Fitting a helical minibinder to a rhodanese domain

This site poses a mixed chemical problem: nonpolar side chains, which favor burial, lie among glutamates and an arginine, which need water or a polar partner. A binder has to accommodate both across an uneven surface of helices and loops. The target was a rhodanese domain-containing protein from Boreoeutheria, and the binder was a 67-residue minibinder that faced it with two helices. All the structures and binding outcomes here were predicted by computer, and none was measured.

Target sequence: MLPAPRGRAGAKFLILTFAVRTMAGEPTVSLPELRSLLASGRARLFDVRSREEAAAGTIPGALNIPVSELESALQMEPAAFKALYSAEKPKLDENLIFFCQIGKRGLQATQLAQRLGYKGARNYEGAYREWLQKEG

Starting binder: SERERILRRYARFMQIALERFLFQMRMAAREGASGQRVMRIIMSYRKAMSFLQGREQQQLEEAARQQ

Predicted starting complex, target first:
């Protein structure tokens, strides 16, 4: 049976779902896709919250670079980046995933990275709040 | 000018290095870190600052050649 609100609600839900997907100009990643990308090693994960927020807990494997310093960090030479962050600076062709507490700073970080040439930059929209709820 | 942009850019890099260093020292103090951990934080900061200063000078010299 199709108990979902039949033609009207079903059609509007499909239209809304399609509209969300056709807004593909927003480079986002869902939690299942995030899990897949991290498991395959095909993405780099960045926590753009404050140092204090990240020290209280973060997604495993994330590098903390507060959004306020992200532009400068991505403009550093690789050796300087490694000295400051104890990690390799991402190459331009790498897939970068940004997240924050609830989504806003992650989107800002994604747009910033794209302007700097990181075309594979995406935002984990669910953010740390979703991660804690579902993976925590 | 290009020179002024380079100076501002590297001043920001050095400010970030200092802010991270101060945070790491505060956490080390809060956690009662060993002298070995504290020295590692200090040496890592000195290495980063030395590198940034050298790169700034190199870029300033390169900019002077382009004028």
């Amino acid at each position: 049976m199709l108990p979902a609100p039949r033609g009207r609600a079903g059609a509007k839900f499909l239209i809304l779902t399609f509209a969300v997907r056709t807004m593909a100009g927003e480079p986002t990643v869902s939690l299942p896709e995030l899990r897949s990308l991290l498991a395959s090693g095909r993405a780099r994960l960045f926590d753009v919250r404050s140092r204090e927020e990240a020290a209280a807990g973060t997604i495993p494997g994330a590098l903390n670079i507060p959004v306020s310093e992200l532009e400068s960090a991505l403009q550093m030479e690789p050796a300087a980046f490694k000295a400051l962050y104890s990690a390799e600076k991402p190459k331009l062709d790498e897939n970068l995933i940004f997240f924050c507490q609830i989504g806003k700073r992650g989107l800002q970080a994604t747009q910033l990275a794209q302007r700097l040439g990181y075309k594979g930059a995406r935002n984990y929209e669910g953010a740390y709040r979703e991660w804690l709820q579902k993976e925590g | 000018s290009e020179r002024e942009r380079i100076l501002r850019r590297y001043a920001r890099f050095m400010q970030i290095a200092l802010e991270r260093f101060l945070f790491q020292m505060r956490m080390a103090a809060r956690e009662g870190a060993s002298g070995q951990r504290v020295m590692r934080i200090i040496m890592s900061y000195r290495k980063a600052m030395s590198f940034l200063q050298g790169r700034e000078q190199q870029q300033l010299e390169e900019a002077a050649r382009q004028q």

Each mutant was made from the running best, initially the starting binder, and compared with it. Substitutions always refer to the binder.

1. Incorporating R55E raised predicted affinity. Arg55, on the binder's second helix, had lain against target Glu77 and formed a salt bridge with it. Glu55 kept the packing without the bridge, while binder Ala48 and Phe51 each gained contact with target Ala83. Putting one acid beside another is normally unfavorable, so local charge did not explain the result, though the helix may have settled better against the target. R55E was carried forward.

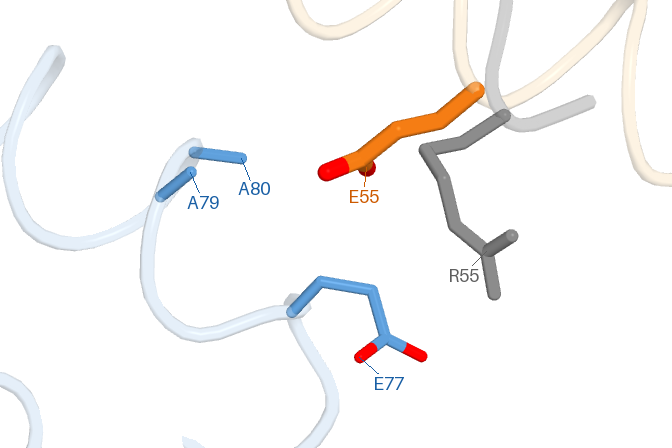
R55E beside target Glu77, Ala79 and Ala80, with the old side chain in gray, the new one in orange and target residues in blue. These views use one predicted model apiece and draw its polar contacts as dashes; the text counts only contacts that most of the models share.

2. Here's what R9K did to this binder: it left predicted affinity about the same. Arg9, on the first helix, had donated a hydrogen bond to the backbone of target Gln75. The shorter lysine found no lasting partner, and the bond from binder Ser44 to the backbone of target Ala83 also disappeared. Neither bond seemed to be worth much, perhaps because water could replace it. The running best stayed as it was.

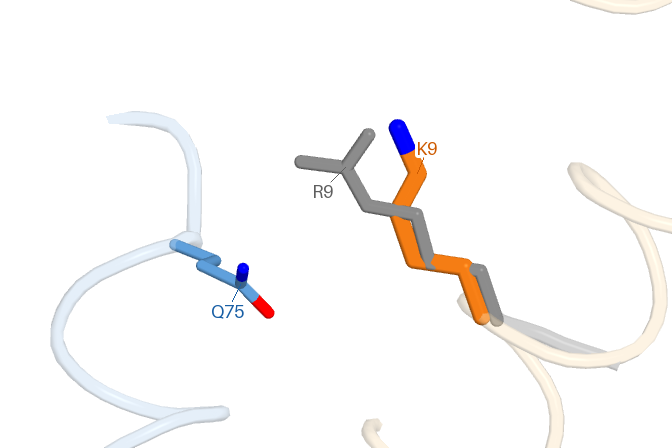
R9K shown with target Gln75.

3. With R12Q, F13L and I16K swapped in, the binder ended up far weaker in the prediction. Binder Arg12 had hydrogen-bonded to the backbone of target Ser68, Phe13 had covered target Ser72, Gln75 and Met76, and Ile16 had rested on target Glu69 and Met76. The mutant could not be placed reliably on the target. Losing nonpolar cover over the methionine was a plausible cause, but no single substitution could be blamed. None was kept.

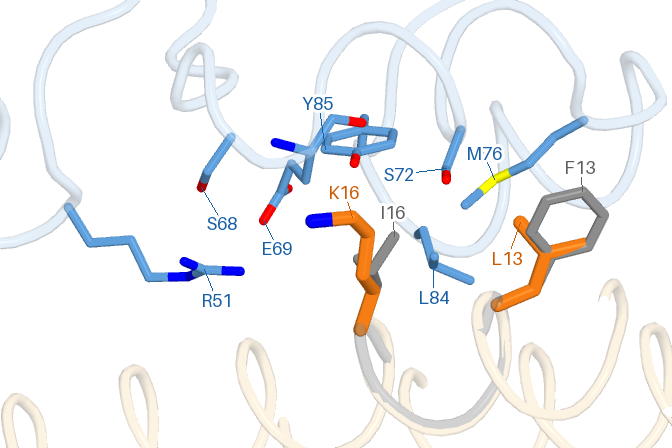
F13L and I16K laid onto the earlier design's pose, near target Glu69, Ser72 and Met76.

4. Incorporating A17I sharply reduced predicted affinity. Ala17, on the binder's first helix, had set its methyl group against target Leu84, and with isoleucine there the model gave no dependable binding arrangement. The likely reason was lack of room: where a helix passes close to its partner, a larger side chain can push the surfaces apart, however well it matches in hydrophobicity. Alanine stayed.

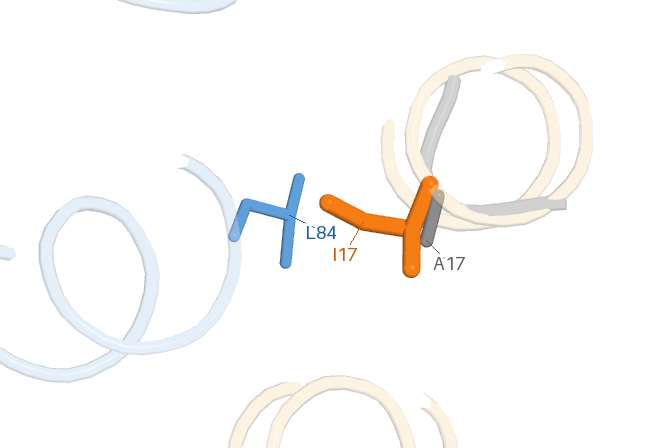
A17I laid onto the earlier design's pose, next to target Leu84.

5. As for F23D, it lowered computed affinity. Binder Phe23 had spread its ring across target Arg51, Glu52 and Ala55. Aspartate reached only the arginine, with which it formed a salt bridge, and binder Ala17 lost contact with target Leu84. Charged side chains have carbon stems that a ring can cover, and the new ion pair apparently did not repay the loss of that packing. The substitution was dropped.

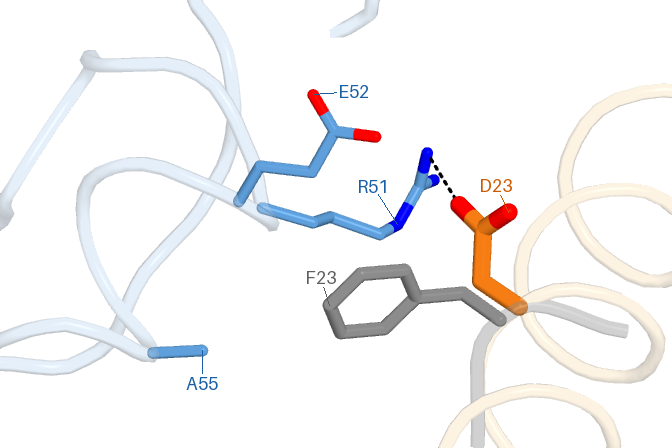
F23D with target Arg51, Glu52 and Ala55.

6. Swapping in R12L, F13Y and L52G gave a weaker predicted binder. Leu12 could not make the arginine's bond to target Ser68 and only grazed target Ser72. Tyr13 stayed on target Met76 but traded Ser72 and Gln75 for Ala80 and Leu84, and Gly52 gave up the leucine's contact with target Ala80. Binder Ala17, Ser44 and Ala48 lost contacts too, although Ile16 reached target Leu84. Either the shifted ring or glycine's tendency to loosen a helix could have contributed. The running best was unchanged.

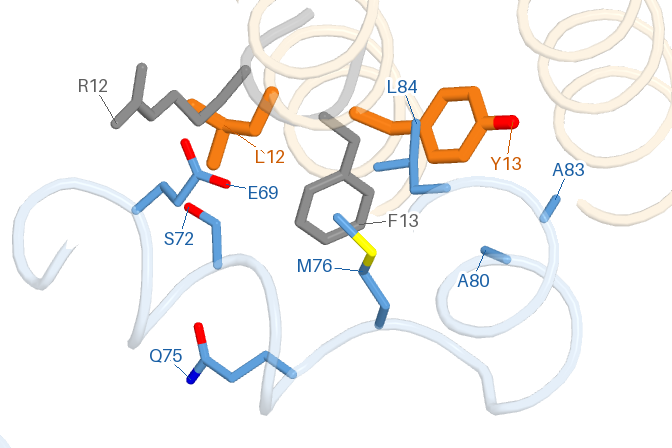
F13Y and R12L among target residues including Ser72, Gln75, Met76, Ala80 and Leu84.

7. Incorporating F23V reduced modelled affinity. Valine still touched target Arg51 and Glu52 but fell short of target Ala55, which binder Met27 contacted instead. On the second helix, binder Ser44 and Ala48 lost their hold on the target, while Leu52 gained target Leu84. Nonpolar character alone seemed insufficient at position 23 without the reach of the ring, and Phe23 remained.

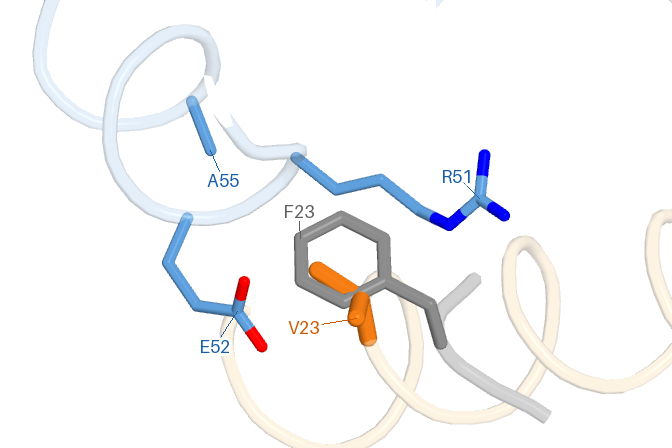
F23V with target Arg51, Glu52 and Ala55.

8. Here's what R12P and S44Q did together: they kept expected affinity roughly level. Pro12 lost the bond to target Ser68 and merely brushed target Ser72. Gln44 hydrogen-bonded to target Ser86 in place of the Ala83 backbone. Elsewhere, binder Arg9 gained a salt bridge with target Glu77, and Ala17 slipped off target Leu84. Proline usually strains a helix, so its tolerance suggested that little depended on Arg12, though the new polar contacts may have offset a cost. Neither substitution was adopted.

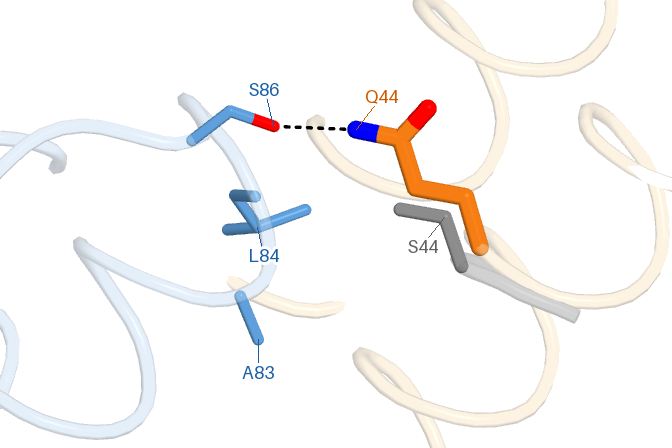
S44Q near target Ala83, Leu84 and Ser86.

9. With R9H and R20W swapped in, predicted binding ended up much weaker. Binder Arg20, despite lying near the like charge of target Arg51, had formed a salt bridge with target Glu69, bonded to the Leu84 backbone and leaned on Tyr85. Tryptophan did none of this and scarcely reached target Arg51. His9 lost the bond to target Gln75, and binder Ala17, Ser44 and Ala48 also shed contacts. Since mutant 2 had given up the Gln75 bond harmlessly, R20W was the likelier cause, although it was not tested alone. Both were discarded.

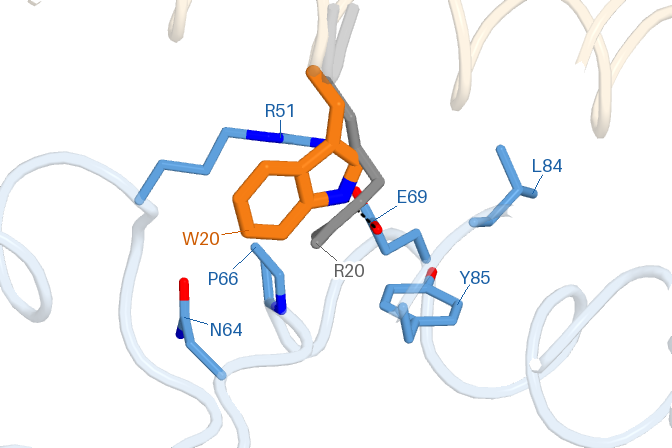
R20W among target residues including Arg51, Glu69, Leu84 and Tyr85.

10. Incorporating F13K and F23R cut predicted affinity severely. The binder's rings had covered separate target patches, around Met76 and around Arg51, and no trustworthy complex emerged without them. Flexible cations are costly to take out of water, and Arg23 might also have been repelled by target Arg51. The two effects could not be separated, and both phenylalanines stayed.

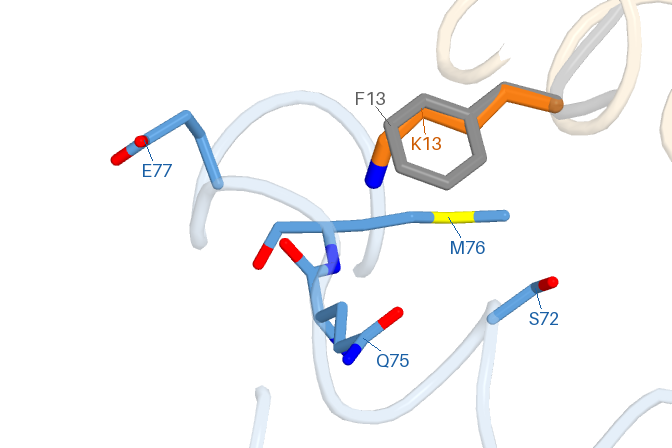
F13K laid onto the earlier design's pose, with target Ser72, Gln75, Met76 and Glu77.

11. As for A17L, it greatly lowered computed affinity. Where binder Ala17 had fitted against target Leu84, leucine left the binding geometry unresolved. Leucine is comfortable in helices and lacks isoleucine's branch near the backbone, so the similar result for both pointed to size as the problem. It was not retained.

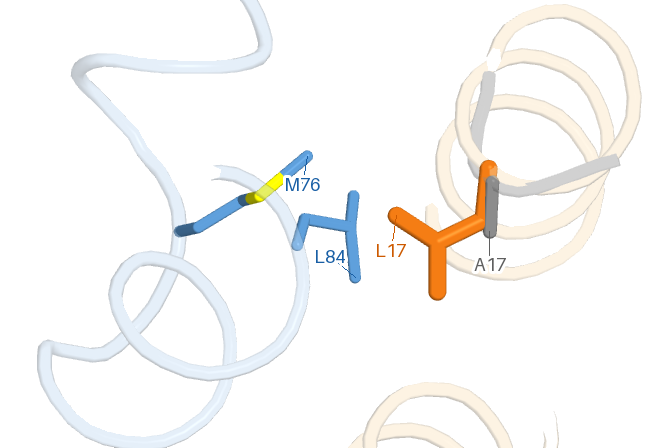
A17L laid onto the earlier design's pose, with target Met76 and Leu84.

12. Swapping in A17L, R20E and A48W produced a far weaker predicted binder, with no reliable placement on the target. Binder Ala17 and Ala48 had both touched target Leu84, and Arg20 had paired with target Glu69. The mutant presumably crowded the leucine and set an acid against an acid. However, A17L had caused a large drop by itself, so this said little about the other two substitutions. The running best stood.

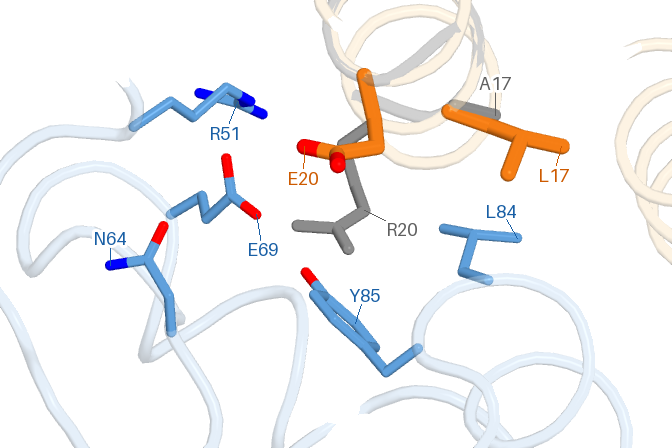
R20E and A17L laid onto the earlier design's pose, near target Arg51, Glu69, Leu84 and Tyr85.

13. Incorporating F23M and Q59V reduced expected affinity. Like valine before it, Met23 contacted target Arg51 and Glu52 but left target Ala55 to binder Met27. Val59 lost what had been only a glancing contact with target Glu77. The resemblance to mutant 7 suggested that the missing ring was again responsible, though a cost from Q59V could not be excluded. Neither was kept.

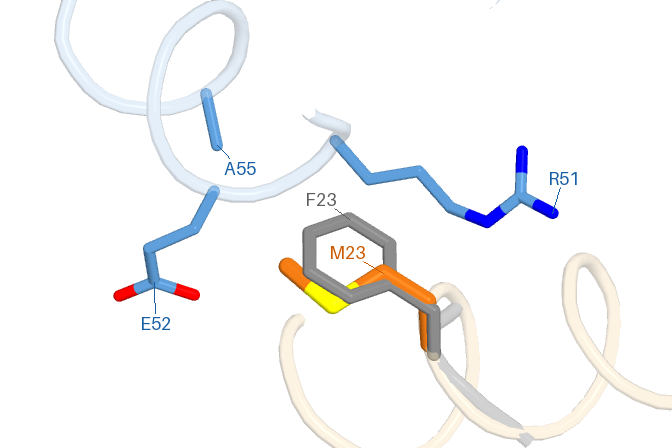
F23M with target Arg51, Glu52 and Ala55.

14. Here's what Y10H, A48L and F51V did: they raised predicted affinity. His10 gave up the tyrosine's marginal contact with target Glu77, and Leu48 lay on target Ala83 and Leu84, as alanine had. Binder Val51 sat on target Ala79 and Ala80, whereas phenylalanine had met Ala79 and Ala83. Binder Arg20 gained packing against target Leu84 as Ala17 lost it, and the Ser44 hydrogen bond disappeared. A compact valine may have suited this alanine-rich target surface, but the credit belonged to the set. All three were carried forward.

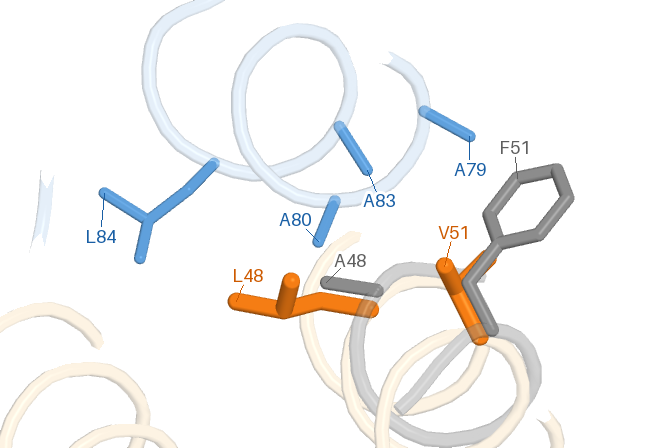
A48L and F51V against target Ala79, Ala80, Ala83 and Leu84.

15. With R12T and E19Y swapped in, the mutant was predicted to bind much like the running best. Thr12 lost the bond to target Ser68 and only skimmed target Ser72. Tyr19 removed an acid from the vicinity of target Glu69 but made no stable contact itself. Binder Arg20 gained a bond to the backbone of target Ala83, while Phe13 lost target Gln75. Small gains and losses may have cancelled, and the pair was left out.

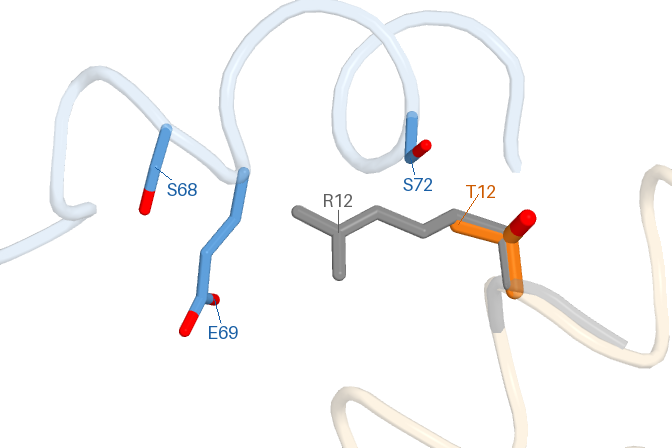
R12T near target Ser68, Glu69 and Ser72.

16. Incorporating R12H, S44V and E55V lowered modelled affinity. His12 lost the bond to target Ser68, position 44 remained out of steady contact, and Val55 rested on target Glu77 as glutamate had. Binder Arg9 and His10 gained hydrogen bonds, but Phe13 and Arg20 each lost some packing, and Val51 moved from target Ala79 to Ala83. These scattered changes offered no clear cause. The running best was retained.

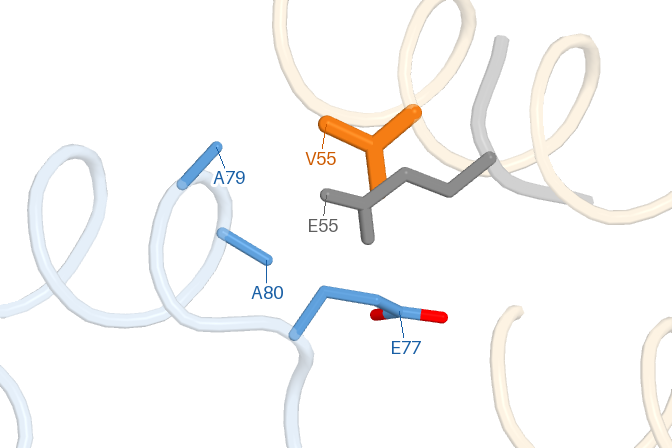
E55V with target Glu77, Ala79 and Ala80.

17. As for R9K with L48A, the pair raised predicted affinity. Lys9 dropped the arginine's faint contact with target Gln75, and the restored Ala48 still touched target Ala83 and Leu84. Binder Ala17 and Leu52 now both packed against that leucine, while Arg20 ceased to. The smaller residue at position 48 may have let the helices close around it. R9K had been neutral earlier, but in a different background, so its share was uncertain. Both were carried forward.

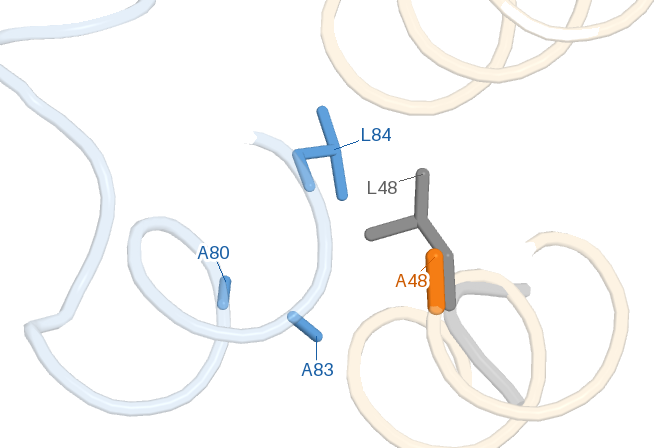
L48A with target Ala80, Ala83 and Leu84.

Mutant 17 was the best design overall and was predicted to bind far better than the start, from which it differed by R9K, Y10H, F51V and R55E. Because position 48 had returned to alanine, the lasting benefit of mutant 14 probably came from Y10H, F51V or both.

Final binder: SERERILRKHARFMQIALERFLFQMRMAAREGASGQRVMRIIMSYRKAMSVLQGEEQQQLEEAARQQ

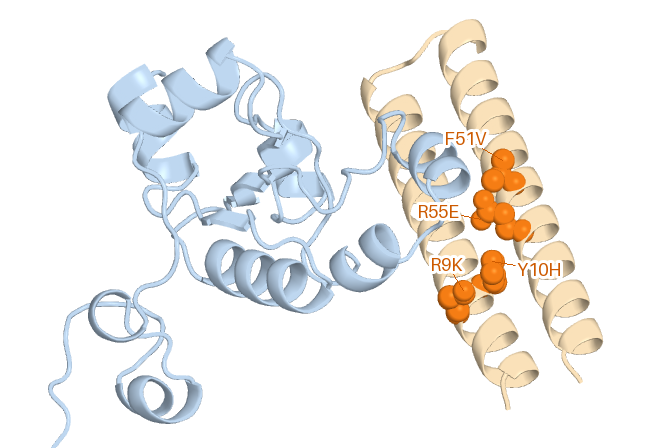
The whole final complex, with the target in pale blue, the binder in pale orange and side chains that differ from the start as orange spheres.

For this target, the predictions favored a first helix built around binder positions 13, 17, 20 and 23. The clearest evidence was for a small alanine at 17, against target Leu84, and a broad phenylalanine at 23, across target Arg51, Glu52 and Ala55. Combined substitutions also supported Phe13 over target Met76, a nonpolar Ile16 nearby, and Arg20 reaching target Glu69, Leu84 and Tyr85. Binder Arg26 paired with target Glu52 but was never varied, while binder positions 9, 12, 19 and 44 each tolerated some change.

On the second helix, the predictions favored modest nonpolar side chains, Ala48, Val51 and Leu52, over the target's alanines and Leu84, with glutamate preferred to arginine at binder position 55. They argued against adding bulk at 17, replacing the rings at 13 and 23 with charged or smaller residues, and giving up close packing for the sake of a salt bridge.